A nanobody against naphthalene 1,2-dioxygenase

The target is naphthalene 1,2-dioxygenase from Pseudomonadota.

Target sequence: MSQPTAQKPKRWQYLIDVASLEPNDATPVELGNRVMAVYDTNEGIFVSDARCTHAGANLCDGYFDGKYIECPLHQGLFDATTGKAVAAPVTRNLRLYENRTVDGKLQILV

Starting nanobody, numbered sequentially rather than by an antibody scheme: QVQLVESGGGLVQPGRSLRLSCAASGYTRPIKRMAWYRQAPGKQRELVASIYKTGSTNYADSVKGRFTISRDNGKNTVYLQMNSLKPEDTAVYYCNVNLLDYWGQGTQVTVSS

This is the structural model for those sequences.
């Protein structure tokens, strides 16, 4: 099979100061024209797009129990630590973005 | 159904001050972030300032040191204190909650000599 076309090099992009995050919850964060969801979990910080893969609702409006985030529109459930869709009606996983914290500043690799 | 009502705009001379407010109603979930955006004629809507429930704030470079965002969590209300206004601050100002795609009518700020 052919090789994929050359990809633009990824870079670390500042997202938000960690002090701004809602503890044990999902925090909505603007990145250009996109909205990101930042999850503060017992296993660390994880980041996805805020848009639910089923109906496009903002996941940061959903109930978060410290690991699972519920889509507010149809109550589909995702594991925030892996991105996996774990309960209907959602079937497509969330993309998780690699992240790091440098001097209290959360960055994602995009 | 969320409703956002912006107020406090007006016509003022350069160097003067205005205070905007926005009340959010009909929204039953936690409001983790409130923000002010503005849109000048022929331009895209841009972030002016944001404030998280945790108290952290961010400002556009063009307004740092002149504008102050604050919120009253008990009333779901966000404020924008605008000091040392400049003609380039002329725009319709909109508030936003949680980066949702819900927008009110906005409030016009016009800074003109």
């Amino acid at each position: 099979m052919s090789q994929p076309t050359a990809q633009k090099p990824k870079r670390w992009q500042y997202l938000i100061d960690v002090a701004s995050l809602e503890p044990n919850d999902a925090t909505p964060v603007e990145l250009g024209n996109r909205v990101m969801a930042v999850y503060d979990t017992n296993e660390g910080i994880f980041v996805s797009d805020a848009r639910c893969t089923h109906a496009g609702a903002n996941l940061c409006d959903g109930y978060f129990d410290g690991k699972y985030i519920e889509c507010p529109l149809h109550q589909g459930l995702f594991d925030a630590t892996t991105g996996k869709a774990v309960a209907a009606p959602v079937t497509r996983n969330l993309r998780l973005y690699e992240n790091r914290t440098v001097d209290g500043k959360l960055q994602i690799l995009v | 159904q969320v409703q956002l009502v912006e107020s406090g705009g007006g016509l003022v001379q350069p160097g003067r001050s205005l205070r905007l407010s926005c009340a959010a109603s009909g929204y039953t979930r936690p409001i983790k972030r409130m923000a002010w955006y503005r849109q000048a004629p022929g331009k895209q809507r841009e972030l002016v300032a944001s404030i998280y429930k945790t108290g952290s704030t961010n400002y556009a470079d063009s307004v740092k040191g002149r504008f102050t965002i604050s919120r009253d969590n008990g009333k779901n209300t966000v404020y924008l204190q605008m000091n040392s206004l400049k003609p380039e601050d002329t725009a319709v100002y909109y508030c936003n909650v949680n980066l949702l795609d819900y927008w009110g009518q906005g409030t016009q700020v016009t800074v003109s000599s």

All structures and effects described here are computed, not measured, and come from assessing the interface of each predicted complex.

The first mutant, K53H in CDR2, has far lower predicted affinity than the starting design, which remains the incumbent. The binder's K53 forms a salt bridge with E22 in a target loop, whereas the mutant cannot be placed on the target with confidence. Histidine is shorter than lysine and mostly uncharged at neutral pH, so loss of the ion pair is a likely cause.

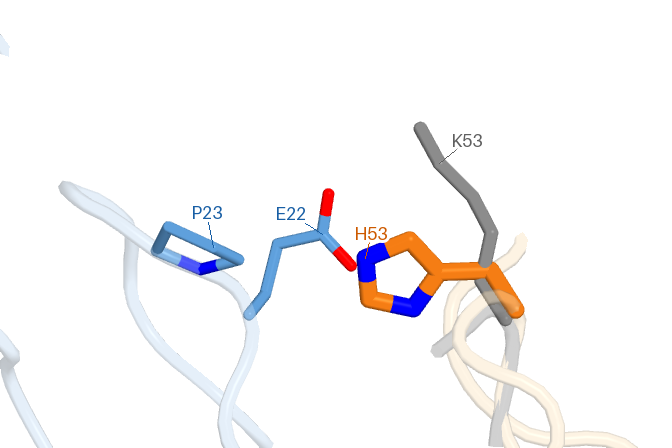
K53H near target E22 and P23, with the mutant laid onto the earlier pose; in the close-ups the old side chain is gray, the new one orange and target residues blue. Dashes in these pictures mark polar contacts in a single prediction; the text follows the consensus of the predictions, so the two can differ.

Y52N+K53R, both in CDR2, is strongly disfavored by the calculation. In the incumbent, the binder's Y52 lies against target I16, S20 and T27 and hydrogen-bonds to the backbone of P28. Arginine preserves the neighboring positive charge, but asparagine offers little of the ring's surface. That loss is a plausible cause, although the mutant has no reliable pose and neither replacement is isolated.

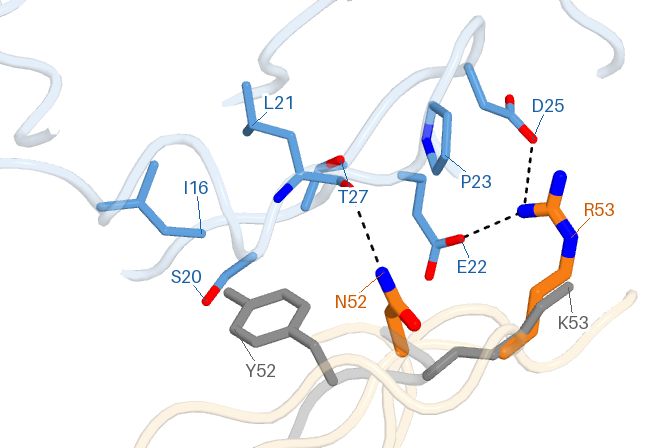
Y52N+K53R with target I16, S20, L21, E22, P23, D25 and T27.

Predicted affinity is lower for S56F+L100I. The binder's S56, in CDR2, touches and hydrogen-bonds to S20 in a target helix, while L100, in CDR3, rests against target N58 and D61. Phenylalanine adds bulk and removes a hydroxyl, and isoleucine moves a branch closer to the backbone. Either could disturb the fit, but the modelled pose is too uncertain to show how.

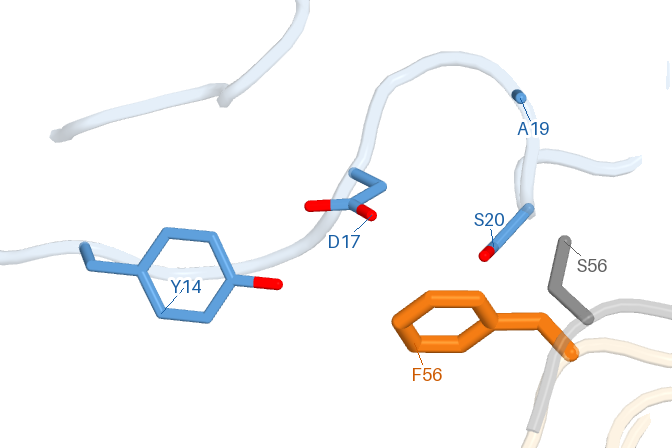
S56F with target Y14, D17, A19 and S20.

R29N+L99M is computed to be unfavorable. The binder's R29, in CDR1, contacts target D61 and hydrogen-bonds to its backbone, and L99, in CDR3, covers target P28, V29, E30 and V35. Asparagine lacks arginine's reach and charge, while methionine is hydrophobic but more flexible than leucine. With no dependable placement of the mutant, the contacts cannot explain the decline.

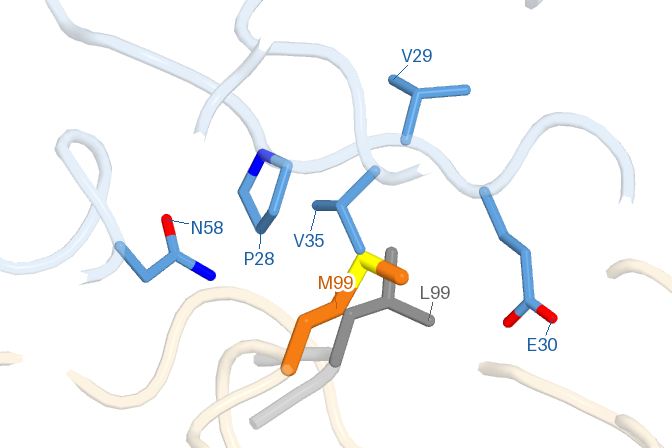
L99M with target P28, V29, E30, V35 and N58.

With R33Y, in CDR1, predicted affinity is far higher, and this mutant becomes the incumbent. The binder's R33 had formed a salt bridge with E30 on a target strand. Tyrosine only grazes P28 and E30, and the binder's framework residue Y37 also stops packing against E30. These contacts do not account for the gain. An exposed ion pair may be worth little once its partners have shed water, so a salt bridge in a model need not be worth preserving.

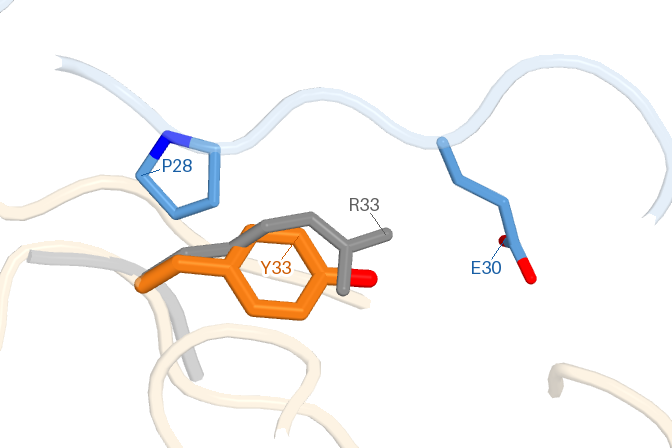
R33Y with target P28 and E30.

R29L is computed to be strongly unfavorable. Leucine still touches target D61 but cannot make arginine's hydrogen bond to the backbone there. Elsewhere, the binder's Y27 loses its packing with D61, and L100 its contact with target N58. A large hydrophobic side chain probably suits this acidic site poorly, and the disturbance appears to extend from CDR1 to CDR3.

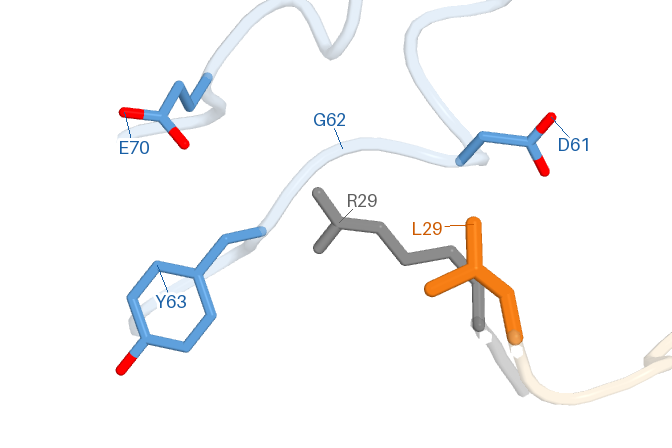
R29L with target D61, G62, Y63 and E70.

The calculation favors S56G, which joins Y33 in the incumbent. Serine's hydrogen bond and close contact with target S20 give way to a glancing contact from glycine, so no added interaction explains the improvement. Glycine takes up the least room and allows backbone angles that other residues resist, which may let CDR2 settle more comfortably beside the target helix.

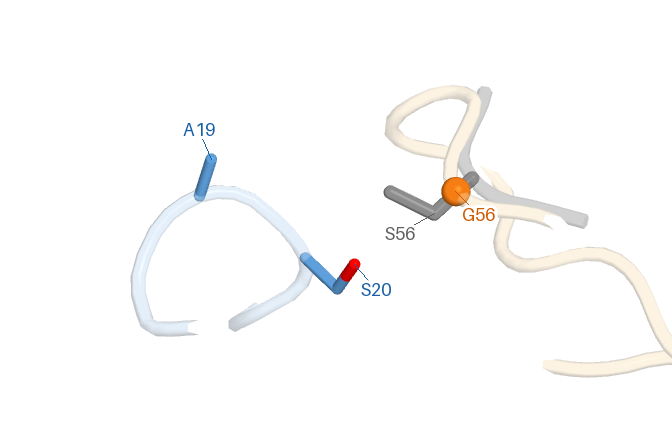
S56G with target A19 and S20.

L99F lowers predicted affinity and is not retained. Phenylalanine covers the same target residues as leucine: P28, V29, E30 and V35. The losses occur elsewhere, in the packing of binder Y27 with target D61, binder K32 with target E22, and binder L100 with target N58. The ring seems to suit this largely nonpolar patch while unsettling other contacts in this design.

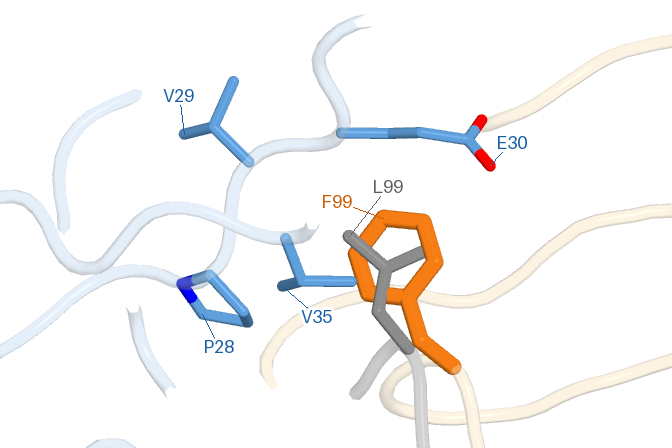
L99F with target P28, V29, E30 and V35.

R29S+L100N raises predicted affinity, and both replacements pass into the incumbent. The binder's S29 still touches target D61, though arginine's hydrogen bond to the backbone is gone and Y27 no longer packs there. Where L100 only leaned against target N58, asparagine keeps that contact and hydrogen-bonds to both N58 and D61. Nearby in CDR3, the binder's N98 now contacts target P28, hydrogen-bonds to D61, and bonds through its own backbone to N58.

An amide can both donate and accept hydrogen bonds, which makes it a natural partner for this polar part of the target. The new network plausibly outweighs the losses in CDR1, but the gain belongs to the pair, since neither replacement is tested alone.

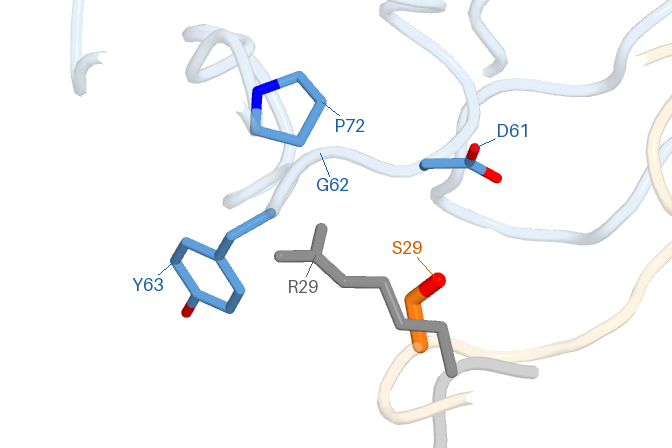
R29S with target D61, G62, Y63 and P72.

Y52F leaves predicted affinity about the same, and the incumbent keeps tyrosine. Phenylalanine preserves the packing with target I16, S20 and T27 but has no hydroxyl to bond to the backbone of P28. The comparison suggests that the ring supplies most of this residue's contribution and that the hydrogen bond is dispensable.

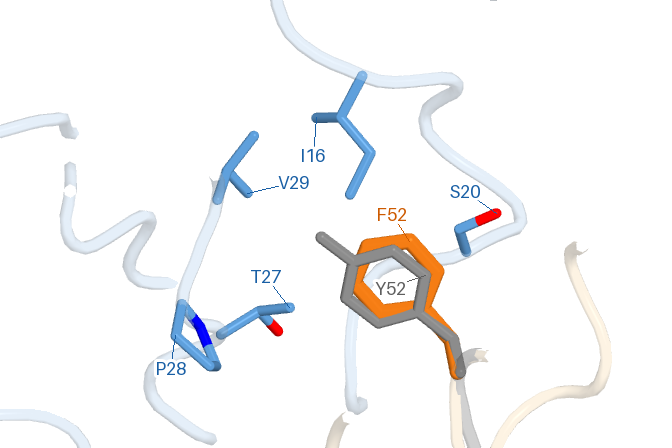
Y52F with target I16, S20, T27, P28 and V29.

L99F, now made in the design carrying S29 and N100, is computed to be roughly neutral and is not adopted. The ring again covers target P28, V29, E30 and V35. The binder's K53 gains packing with target E22, while Y27 loses its hydrogen bond to target D61 and S29 its contact there. A replacement that was unfavorable earlier is thus tolerated here, perhaps because the new polar bonds steady CDR3.

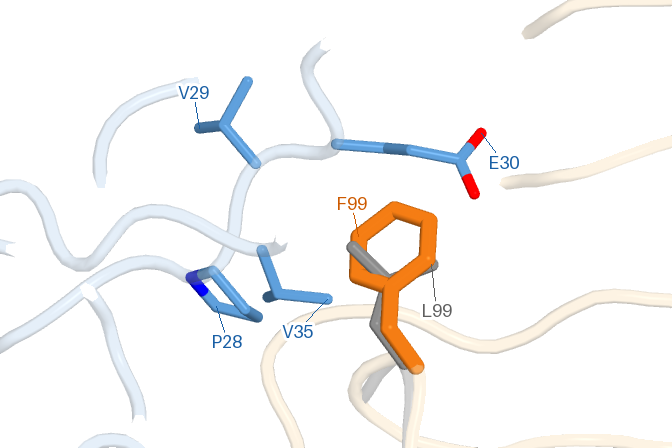
L99F with target P28, V29, E30 and V35.

For Y52D, predicted affinity is far lower. Aspartate just brushes target S20, giving up the contacts with I16 and T27 and the bond to P28. The binder's K53 gains a salt bridge with target D25, but Y27 and S29 lose their interactions with target D61, and K32 its packing with target E22. Given that phenylalanine is tolerated, the likely problem is the missing ring, perhaps compounded by bringing a negative charge to an acidic surface.

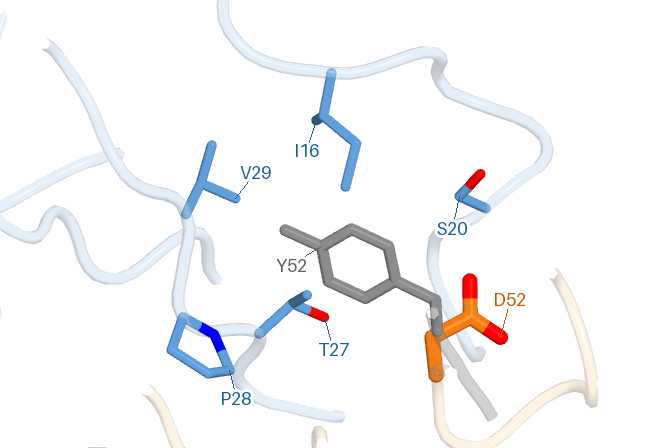
Y52D with target I16, S20, T27, P28 and V29.

The calculation strongly disfavors Y52N+L99F. The binder's N52 leaves the tyrosine's site and makes only faint contact with target E22, and F99 misses target V29. Binder K32 and T54 lose their hydrogen bonds to the target backbone at A26 and S20, respectively, and S29 parts from target D61. New contacts of binder K53 with E22 and binder Y27 with D61 do not compensate. Because L99F alone is about neutral in this incumbent, Y52N is the likelier cause, suggesting that the ring is missed even when no charge is introduced.

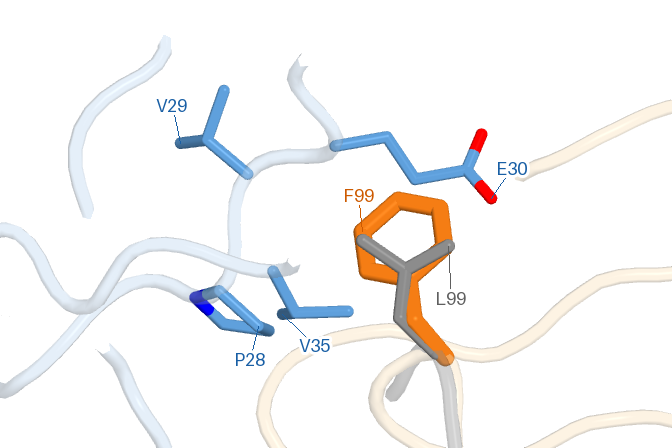
L99F with target P28, V29, E30 and V35.

Y33W+Y52I is computed to be very unfavorable. The binder shifts to a different pose, in which neither new side chain holds a steady contact with the target. Y33's light touch on target P28 and Y52's broad packing disappear, along with the interactions of binder S29, K32 and T54 with target D61, E22 and S20, respectively. Isoleucine is hydrophobic but may be unable to stand in for a flat ring, although the larger tryptophan could also drive the shift.

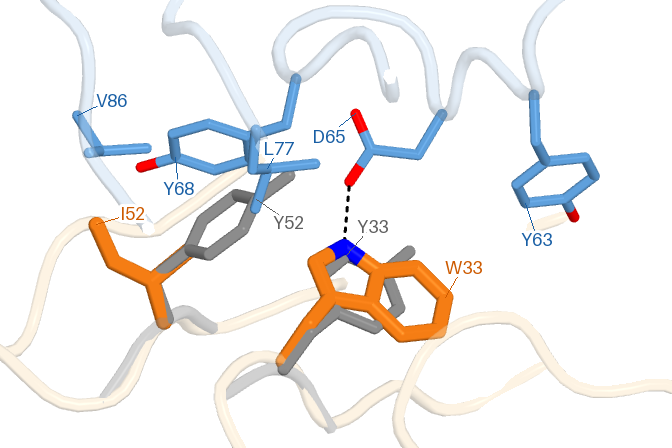
Y33W+Y52I with target Y63, D65, Y68, L77 and V86, the old binder laid onto the new pose.

Predicted affinity is much lower with S29A+G56L. Alanine keeps serine's contact with target D61, and leucine makes fuller contact with target S20 than glycine does. However, the binder's T54 loses its hydrogen bond to the backbone of S20. Bulk at position 56 may displace CDR2, which would agree with the preference for glycine over serine and with the earlier mutant containing F56. A cost from removing the S29 hydroxyl cannot be excluded.

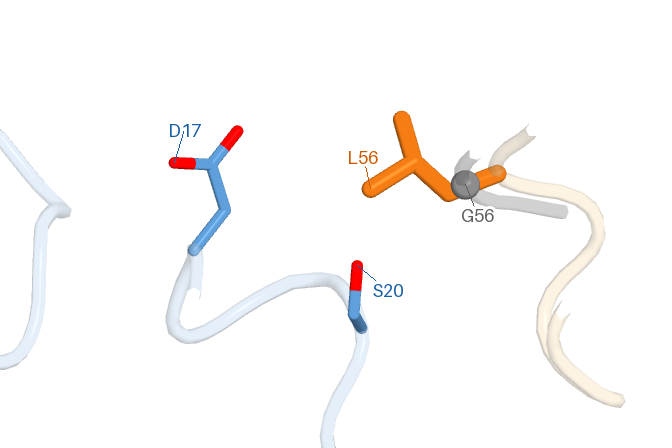
G56L with target D17 and S20.

N98S is disfavored by the calculation. Serine keeps the bond from the binder's backbone to target N58, but loses asparagine's contact with target P28 and hydrogen bond to target D61. The binder's Y27 and S29 also lose their interactions with D61, and K32 trades packing with target P28 for packing with D25. The shorter side chain probably cannot span the distance between P28 and D61.

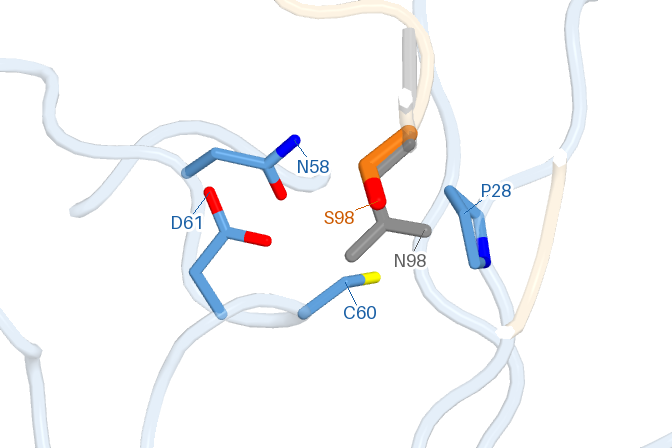
N98S with target P28, N58, C60 and D61.

S29R+N98H makes little difference to predicted affinity, so the incumbent stands. Histidine reproduces asparagine's interactions with target P28, N58 and D61, consistent with a need for both reach and polarity. The restored arginine bonds to the backbone of D61 and lies along target G62 and Y63. Meanwhile, binder Y27 loses its bond to D61, K32 exchanges packing with target P28 for D25, and Y33 rests more fully against P28. Both replacements may be tolerated, or their effects may cancel.

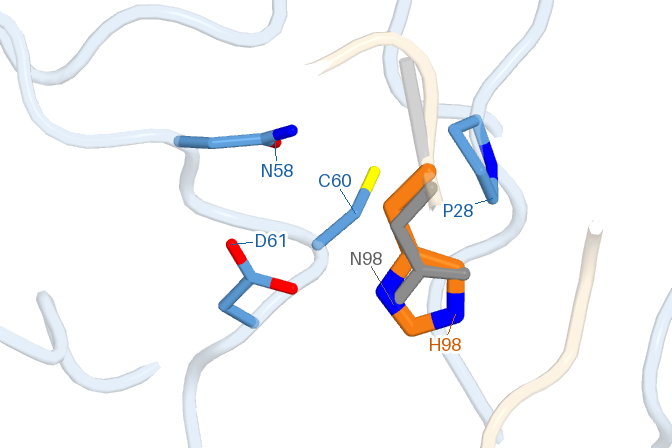
N98H with target P28, N58, C60 and D61.

The best design overall carries R29S+R33Y+S56G+L100N. Its interface is modelled with confidence, and its predicted affinity is far higher than that of the starting nanobody.

Final sequence: QVQLVESGGGLVQPGRSLRLSCAASGYTSPIKYMAWYRQAPGKQRELVASIYKTGGTNYADSVKGRFTISRDNGKNTVYLQMNSLKPEDTAVYYCNVNLNDYWGQGTQVTVSS

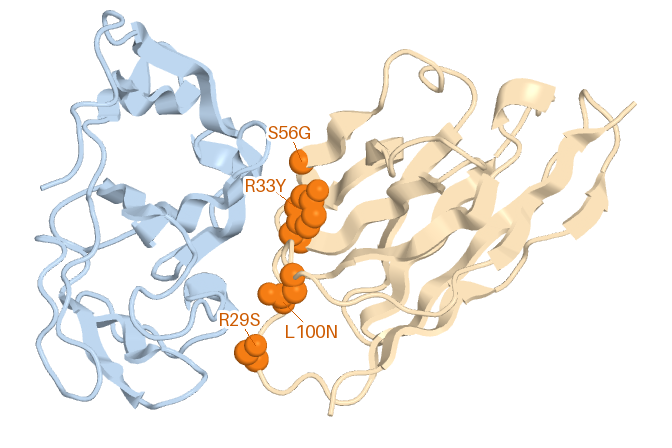
The whole final complex, with the target pale blue, the binder pale orange and the side chains that differ from the start shown as orange spheres.

Against this target, the predictions favor an aromatic ring at binder position 52, either tyrosine or phenylalanine, to cover target I16, S20 and T27. Beside it they favor lysine at 53, paired with target E22, and glycine at 56, where the target helix comes close. Binder K32 holds target D25 and the backbone of A26 and C60, and binder T54 holds the backbone of S20, although neither is tested by replacement.

In CDR3, the predictions favor a hydrophobic residue at 99, most consistently leucine, over target P28, V29, E30 and V35. It is best flanked by polar side chains that reach target N58 and D61: asparagine or perhaps histidine at 98, and asparagine at 100, the latter favored in combination with serine at 29. In CDR1, where Y27 also bonds to D61, polar serine or arginine is acceptable at 29, and tyrosine is much preferred to arginine at 33 despite the lost salt bridge.

The predictions argue against aspartate at binder position 52, histidine at 53, leucine at 29 and serine at 98. On the weaker evidence of paired replacements, they also discourage other nonaromatic residues at 52 and bulky side chains at 56.